Designing a nanobody against a Dictyoglomus regulatory protein

The surface this nanobody covers is a patch of helices and neighbouring loops, where exposed hydrophobic side chains lie among charged ones. It belongs to a transcriptional regulatory protein from Dictyoglomus, possibly a single domain of it. All structures and outcomes here are computed, with no affinity measured.

Target sequence: MKKILIVEDEQNVRGLIKETLEFLNKYEIHEAGTGKEALEKIKELNPDLVILDIMLPDIDGYTICEQIKEDPSLNSLVLILTARSSDLDKRVGYSMGADDYMTKPFGLADLITRVENLLGE

Starting nanobody: QVQLVESGGGLVQAGGSLRLSCAASGSIPDNYIMGWYRQAPGKQRELVAAIDEDGSTLYADSVKGRFTISRDNAKNTVYLQMNSLKPGDTAVYYCNLRQLGPSGTPKYWGQGTQVTVSS

Predicted complex (target, then binder):
């Protein structure tokens, strides 16, 4: 069963993403509300996908994405999901190794489609 | 084969200003993002500001309104004007050049320049 880590500090948004993906009955869902918690759980779980907000209270989400992609022991895909929506924000995200980029507000069907495309299911 | 050389760091009192420079040389690609990152002791490295080949800019929330990134198109040099400096801005500042591309596309870093803001 593929493991997904949701990194989002806003509890209502994090809960919505979790409930949506759990409804599919295909994934093991984990959560982090801070960048520090996310880094700990990434090393512990080696998730298949990290859904990552850039705007975290403690650590720049771009830094987290780059650390994931620079660590040879990790194989995580990264879907950035954030309110930062400029073209340059997206280019920076992809330059850090992000596999896809979504902006808030977002559609639940679009989220599902992107998660399934990334995980090949 | 890109070399990045930072300069302009130093010691400054709170409320003061510094201007950092990053000169890029070598085989510089046509499309790139240059950025300034900083790392304080015991902290994660963080993006401070970035600028692309078209002159579009972005800033970390912690520096917005105080820092300005700019570039000299003719010299492949990027500047960071840092105003209203605070002790929390103390860090080693690194210049970075990267392209959007497949995994393994080179990214280049300078050696860093120290900025110290005294209270």
């Amino acid at each position: 069963m593929k493991k997904i880590l949701i990194v989002e500090d806003e509890q209502n948004v994090r809960g919505l993403i979790k409930e949506t993906l759990e409804f599919l009955n295909k994934y093991e869902i984990h959560e982090a509300g801070t960048g520090k918690e996310a880094l700990e759980k990434i090393k512990e779980l080696n998730p298949d996908l990290v859904i990552l907000d850039i705007m975290l209270p403690d650590i720049d989400g771009y830094t987290i994405c780059e650390q994931i992609k620079e660590d040879p022991s990790l194989n995580s895909l990264v879907l950035i999901l954030t309110a930062r929506s400029s073209d340059l924000d997206k280019r920076v995200g992809y330059s850090m190794g992000a596999d896809d980029y979504m902006t808030k507000p977002f559609g639940l069907a679009d989220l599902i489609t992107r998660v399934e495309n990334l995980l090949g299911e | 084969q890109v070399q990045l050389v930072e300069s302009g760091g130093g010691l400054v009192q709170a409320g003061g200003s510094l201007r950092l420079s990053c000169a890029a040389s070598g085989s510089i690609p046509d499309n790139y993002i240059m950025g300034w990152y900083r790392q304080a002791p015991g902290k994660q490295r963080e993006l401070v500001a970035a600028i692309d080949e078209d002159g579009s800019t972005l800033y970390a929330d912690s520096v917005k309104g105080r820092f300005t990134i700019s570039r000299d198109n003719a010299k492949n040099t990027v500047y960071l004007q840092m105003n209203s400096l605070k002790p929390g801005d103390t860090a080693v500042y690194y210049c970075n050049l990267r392209q959007l591309g497949p995994s393994g596309t080179p990214k280049y870093w300078g050696q860093g320049t120290q900025v110290t803001v005294s209270s």

Residues are numbered sequentially along each chain, rather than by an antibody scheme. At the start, the binder's CDR1 and CDR2 loops meet target Leu88, Arg91 and Val92, while CDR3 reaches target Glu66, Glu70 and the stretch from Tyr94 to Met96. The framework also touches the target. Each trial mutates the current lead, initially this starting nanobody, and is compared with it.

1. What do Asp52→Ser in CDR2 and Arg98→Phe in CDR3 do together? Result: a large predicted loss. In the lead, binder Asp52 forms a salt bridge with target Arg91, and binder Arg98 forms one with target Glu66. Neither replacement is charged, which may explain why the variant has no reliable docking position, though the two effects cannot be separated.

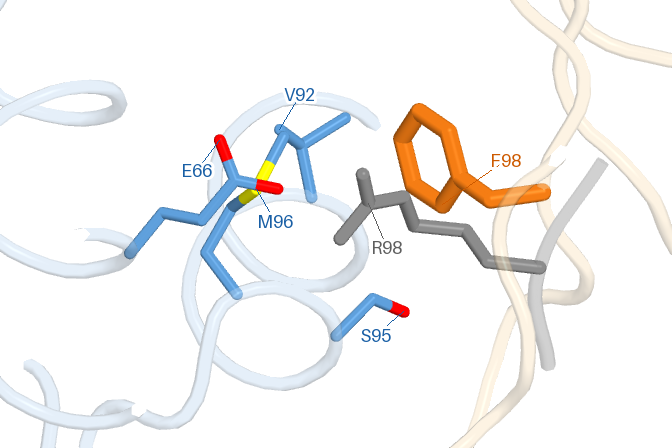
Arg98→Phe near target Glu66, Val92, Ser95 and Met96, with the old side chain gray, the new one orange and target residues blue. Only one of the repeated predictions is pictured each time, with dashes for its possible hydrogen bonds; only those that persist from model to model count as bonds in the text.

2. How does Ile33→Pro in CDR1 fare alongside Leu58→Asp in CDR2? Result: predicted affinity falls sharply, and the model cannot place the binder with confidence. Binder Ile33 normally rests against target Leu88, Arg91 and Val92, and binder Leu58 against target Leu88 and Asp89. Proline may distort the backbone, while aspartate would put like charges together.

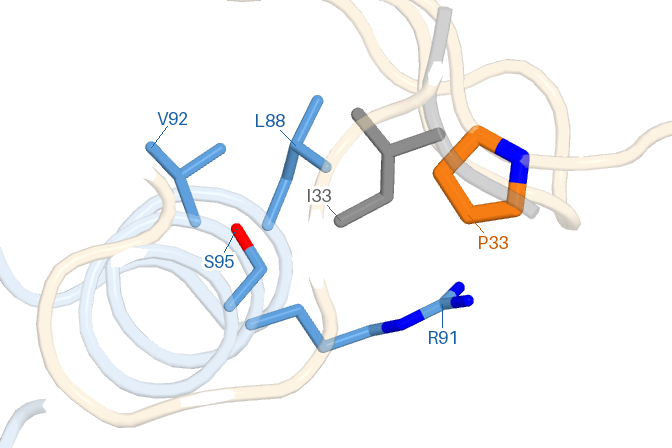
Ile33→Pro, overlaid on the earlier pose, with target Leu88, Arg91, Val92 and Ser95.

3. What about Asp52→Asn with Leu58→Arg? Result: a predicted loss, with no dependable pose. Asparagine keeps the shape of binder Asp52 but lacks the charge that attracts target Arg91. Arginine could in principle pair with target Asp89, but it also brings a charge to the greasy target Leu88. Either change could be responsible.

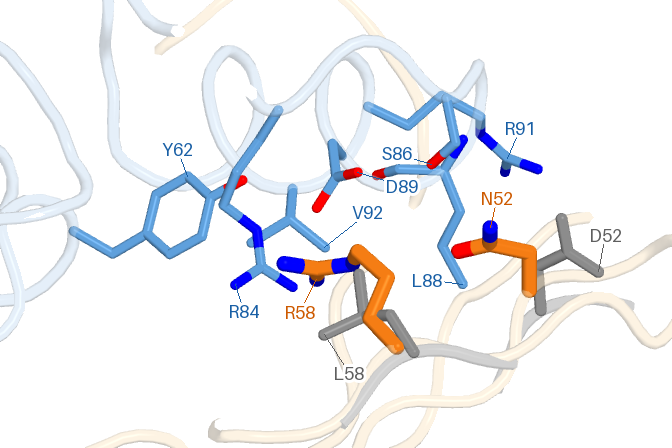
Leu58→Arg and Asp52→Asn, overlaid on the earlier pose, with target Tyr62, Arg84, Ser86, Leu88, Asp89, Arg91 and Val92.

4. What happens with Asp52→Trp alone? Result: predicted affinity decreases steeply, and the binding mode becomes uncertain. Binder Asp52 fits against target Leu88 while pairing with Arg91. A bulky, neutral ring cannot make that salt bridge and probably crowds the site.

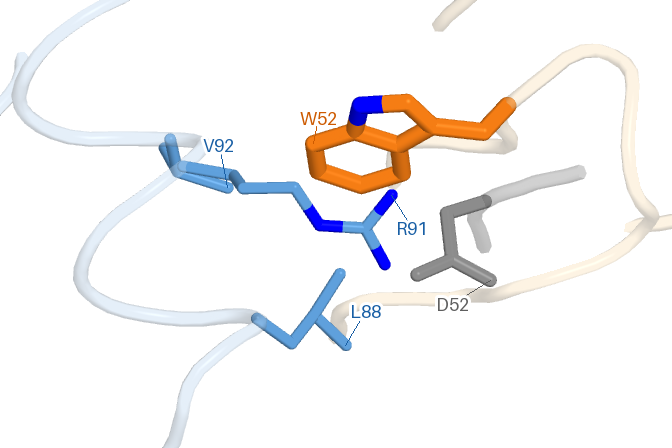
Asp52→Trp beside target Leu88, Arg91 and Val92.

5. How does the interface respond to Lys107→Asp in CDR3? Result: a large predicted loss, leaving no convincing pose. Binder Lys107 forms salt bridges with both Glu66 and Glu70 on the target. Reversing its charge probably turns that attraction into repulsion.

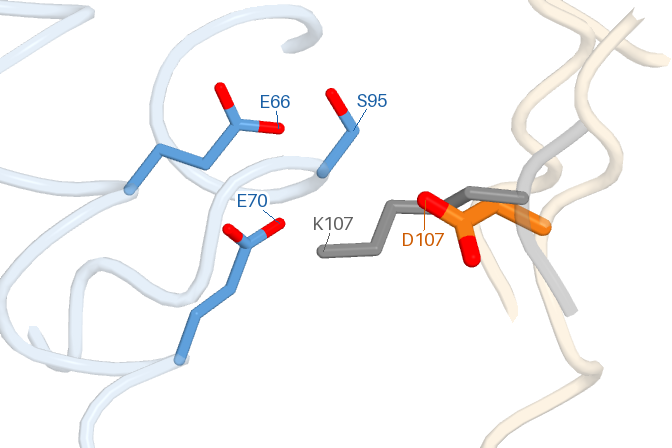
Lys107→Asp with target Glu66, Glu70 and Ser95.

6. What does lengthening a side chain through Asp52→Glu do? Result: predicted affinity drops heavily, and the binder finds no settled position. Glutamate keeps the negative charge, so charge alone seems insufficient. The shorter aspartate probably puts its carboxylate at the right distance from target Arg91 while fitting beside Leu88.

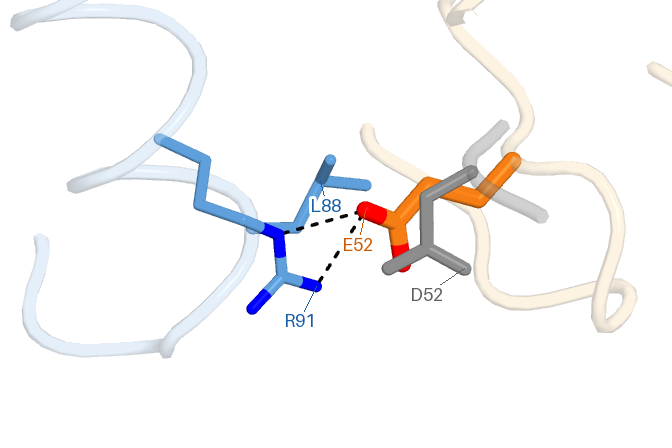
Asp52→Glu next to target Leu88 and Arg91.

7. What follows from Leu58→Gly with Gly101→Leu in CDR3? Result: the predicted loss is large, and the pose is unresolved. Glycine removes the side chain that lay against target Leu88 and Asp89. Binder Gly101 has no steady target contact in the lead, but replacing it could restrict the loop's shape.

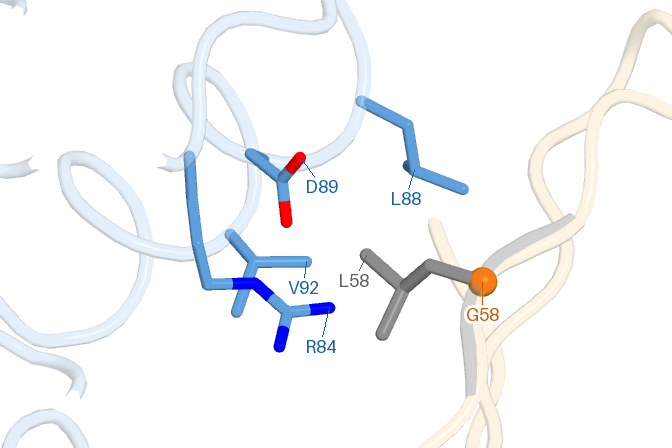
Leu58→Gly, overlaid on the earlier pose, with target Arg84, Leu88, Asp89 and Val92.

8. How do Asp52→Glu, Leu58→His and Arg98→Lys combine? Result: a large predicted loss, without a trustworthy pose. The charges facing target Arg91 and Glu66 remain, but their reach changes, and a more polar ring replaces the leucine beside target Leu88. Asp52→Glu is damaging by itself, so this says little about the other two.

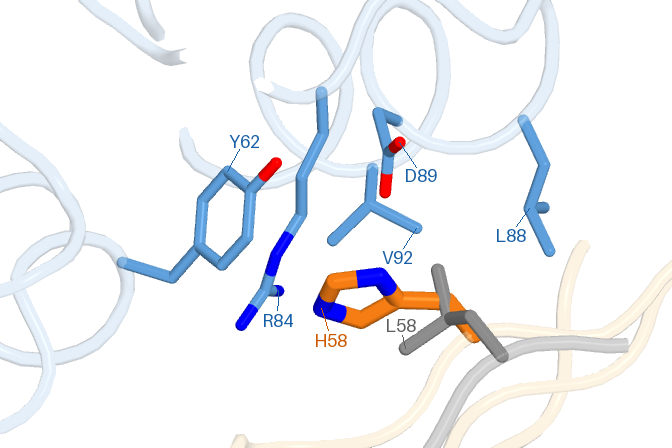
Leu58→His among target Tyr62, Arg84, Leu88, Asp89 and Val92.

9. What if Asp52→Glu comes with Ile51→Met and Leu100→Tyr? Result: predicted affinity decreases greatly, and placement is again uncertain. In the lead, binder Ile51 only grazes target Leu88, and binder Leu100 leans on target Tyr94. Whatever their replacements contribute, they do not offset the longer acid at position 52.

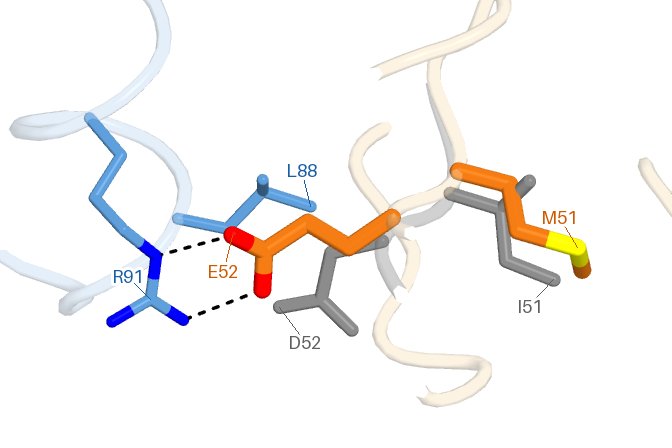
Asp52→Glu and Ile51→Met near target Leu88 and Arg91.

10. What comes of Ala50→Arg in CDR2 plus Lys107→Phe? Result: a heavy predicted loss, with no reliable complex to inspect. Binder Ala50 lies at the edge of contact with target Leu88 and Val92, an unpromising place for a long, charged side chain. Phenylalanine, meanwhile, cannot replace the lysine's salt bridges to target Glu66 and Glu70. Both may contribute.

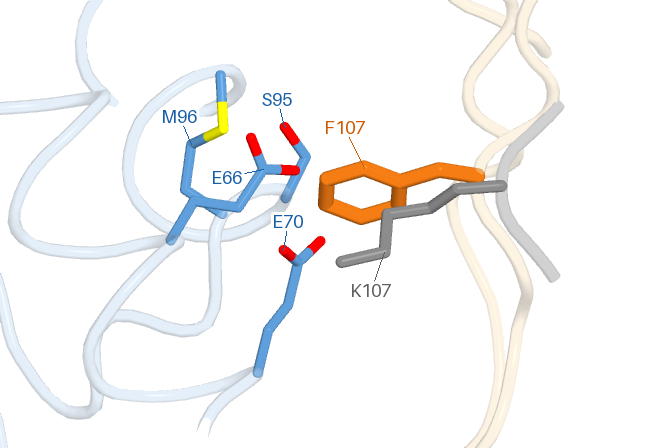
Lys107→Phe, overlaid on the earlier pose, with target Glu66, Glu70, Ser95 and Met96.

11. What does Pro29→Ala do in CDR1? Result: a predicted gain, and this variant becomes the current lead. Neither residue makes steady contact with the target, but the interface shifts elsewhere. Binder Ser56 now meets target Leu88, and binder Thr105 meets target Ser95. Binder Arg98 gives up its contacts with Ser95, and binder Leu100 leaves target Tyr94. Removing proline may let the loops settle differently, though the contacts do not clearly explain the gain.

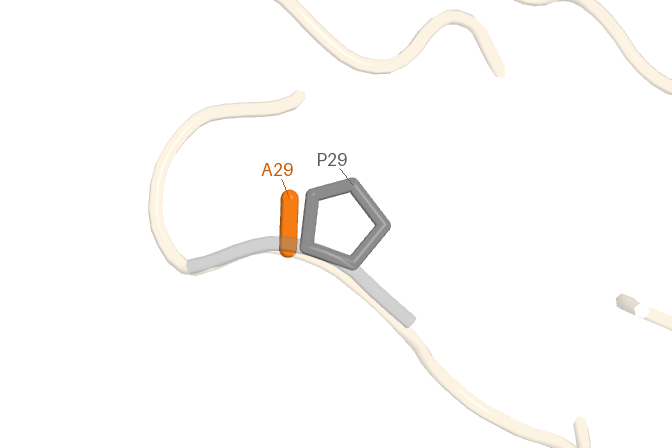
Pro29→Ala, with no target residue close enough to draw.

12. How does Tyr59→Ile in CDR2 compare? Result: predicted affinity decreases. The backbone of binder Tyr59 hydrogen-bonds to target Arg84, whereas isoleucine hardly reaches that residue. The branched side chain may shift the backbone, showing how a mutation can disturb a bond its side chain never made.

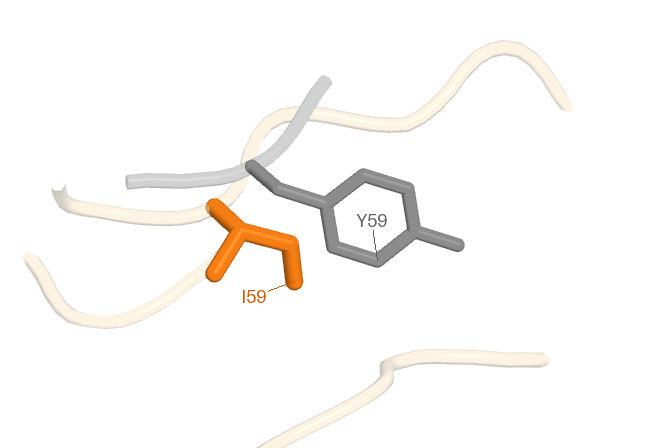
Tyr59→Ile, with no target residue near enough to show.

13. What is the effect of Glu53→Asp in CDR2? Result: a predicted loss. The salt bridge to target Arg91 survives, and binder Asn31 and Asp52 even add contacts with that arginine. However, binder Leu58 loses its packing against target Val92. The shorter acid may pull the loop into a poorer overall fit.

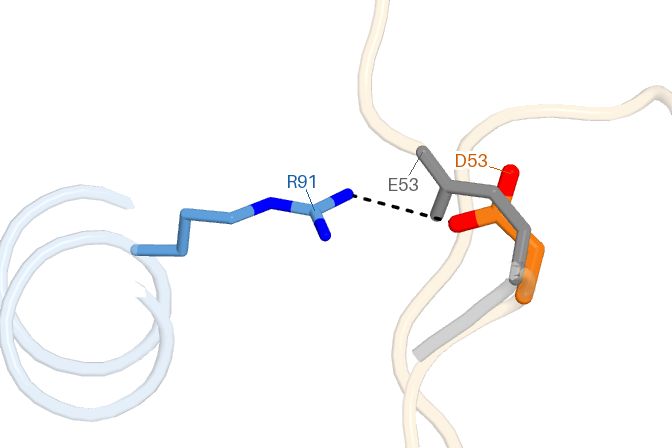
Glu53→Asp beside target Arg91.

14. What about Thr57→Val in CDR2 together with Lys107→Asp? Result: predicted affinity falls a long way, and no clear pose emerges. Binder Thr57 only brushes target Leu88. The charge reversal facing target Glu66 and Glu70, already costly alone, is the likelier cause.

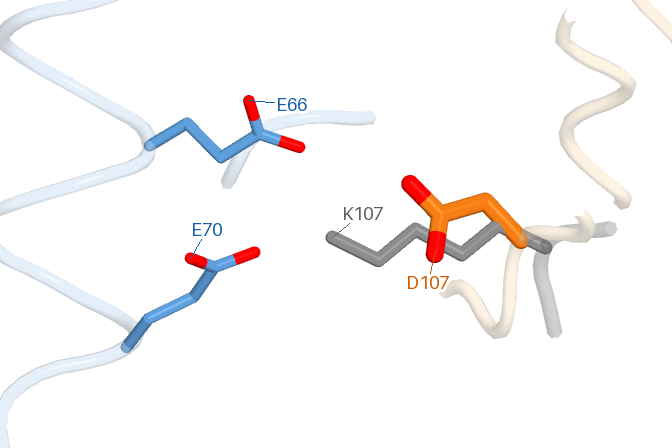
Lys107→Asp facing target Glu66 and Glu70.

15. How do Leu58→Met and, in CDR3, Gln99→Leu perform? Result: predicted affinity increases, and both mutations enter the current lead. Binder Met58 keeps the leucine's packing on target Leu88 and Val92 and trades Asp89 for Tyr62, while binder Ser56 lets go of Leu88. A flexible, nonpolar chain plausibly suits this hydrophobic cluster. Position 99 has no steady target contact before or after, but it may share the credit.

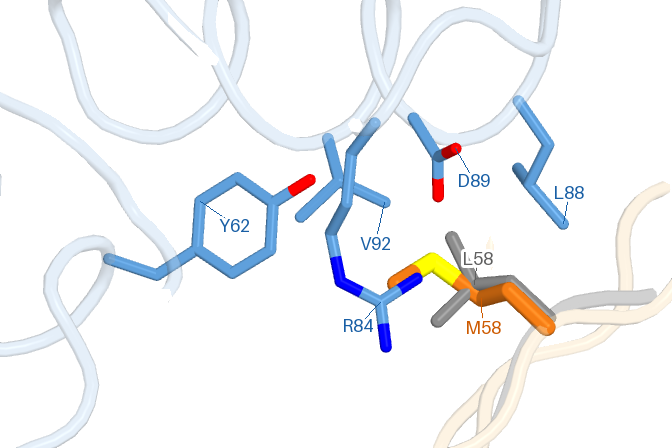
Leu58→Met among target Tyr62, Arg84, Leu88, Asp89 and Val92.

16. What happens when CDR1 takes Tyr32→Val and Ile33→Leu? Result: a large predicted loss. Binder Leu33 holds only target Val92, where isoleucine also covered Leu88 and Arg91. Binder Val32 loses the tyrosine's faint touch on Arg91. Branching at position 33 may matter as much as hydrophobicity, although neither mutation is tested alone.

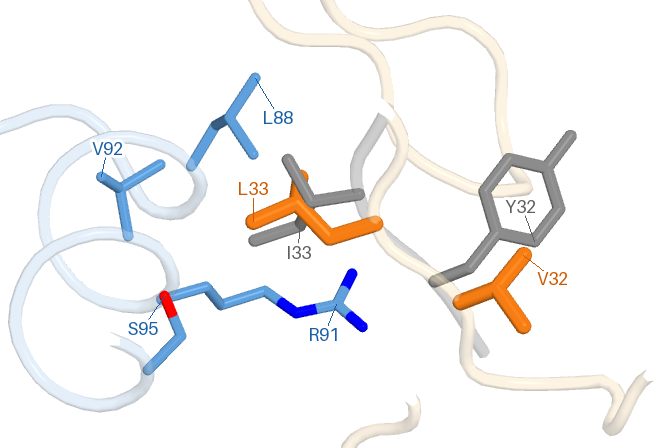
Ile33→Leu and Tyr32→Val with target Leu88, Arg91, Val92 and Ser95.

17. What does Arg98→Gln do on its own? Result: predicted affinity decreases sharply. Glutamine hydrogen-bonds to target Ser95, but the arginine's salt bridge to Glu66 and packing on Met96 disappear. Binder Lys107 also loses its bridge to target Glu70. Arginine's reach and charge together seem to steady this part of the interface.

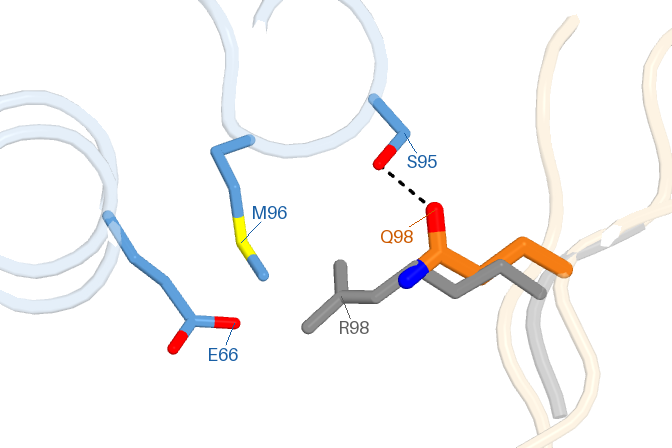
Arg98→Gln near target Glu66, Ser95 and Met96.

18. What is the combined effect of Asp30→Ser and Tyr32→Phe in CDR1 and Pro106→Lys in CDR3? Result: a predicted gain, so all three are carried forward. Binder positions 30 and 106 make no steady target contact, and Phe32 skims target Arg91 as tyrosine did. Nearby, binder Asn31 gains a hydrogen bond to Arg91, and binder Leu100 settles against target Ser95. The benefit looks indirect and cannot be assigned to one mutation.

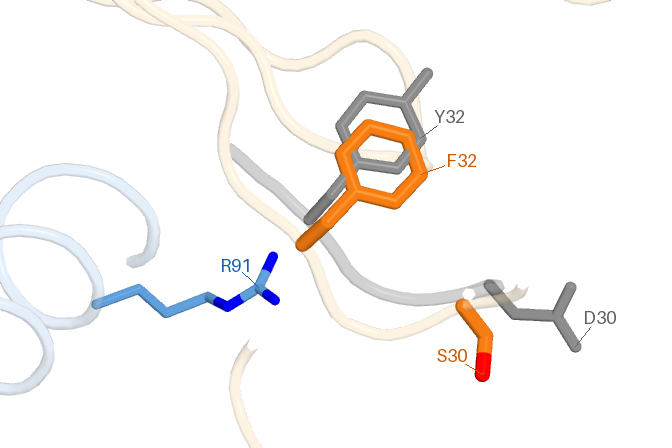
Tyr32→Phe and Asp30→Ser with target Arg91.

19. How do Arg98→Tyr and Thr105→Gln fare in CDR3? Result: a large predicted loss. Binder Tyr98 rests on target Ser95, without the arginine's bonds to Glu66 and the Ser95 backbone or its contact with Met96. Binder Gln105 leaves Ser95 and only grazes target Tyr94. Binder Leu100 also loses Ser95, and binder Lys107 loses target Glu70. New bonds from binder Phe32's backbone to target Arg91 and from binder Arg45 to target Glu66 evidently do not compensate. Removing Arg98 is the likely problem, though position 105 may add to it.

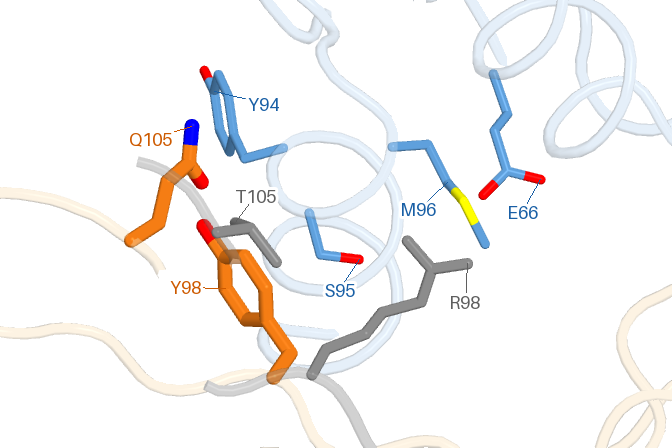
Arg98→Tyr and Thr105→Gln with target Glu66, Tyr94, Ser95 and Met96.

The best design is the lead from trial 18, carrying Pro29→Ala, Asp30→Ser, Tyr32→Phe, Leu58→Met, Gln99→Leu and Pro106→Lys. It shows a large predicted gain over the start, and its interface is modelled with confidence.

Final nanobody: QVQLVESGGGLVQAGGSLRLSCAASGSIASNFIMGWYRQAPGKQRELVAAIDEDGSTMYADSVKGRFTISRDNAKNTVYLQMNSLKPGDTAVYYCNLRLLGPSGTKKYWGQGTQVTVSS

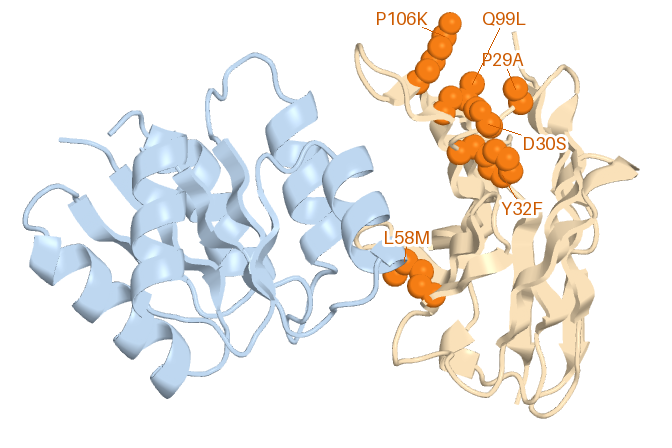
The whole final complex, with the target pale blue, the binder pale orange and side chains that differ from the start as orange spheres.

The predictions favor a binder that matches this target in both charge and side-chain length. Target Arg91 calls for a short acid at binder position 52 and a longer one at 53, joined by a hydrogen bond from Asn31. Target Glu66 and Glu70 call for the positive charges of binder Arg98 and Lys107. The patch formed by target Tyr62, Leu88 and Val92 suits nonpolar side chains, with binder Ile33 and Met58 covering it in the best design.

Binder Tyr59 is worth keeping for its backbone bond to target Arg84. Framework residues Tyr37, Gln44, Arg45, Leu47 and Asp61 also make contact, but are untested. The models argue against removing or reversing the key charges, resizing the acids, or putting polar residues on the hydrophobic patch, though that last evidence comes only from combined mutations. The predicted gains come from keeping the charge pairs intact while changing mostly loop residues that have little direct contact with the target.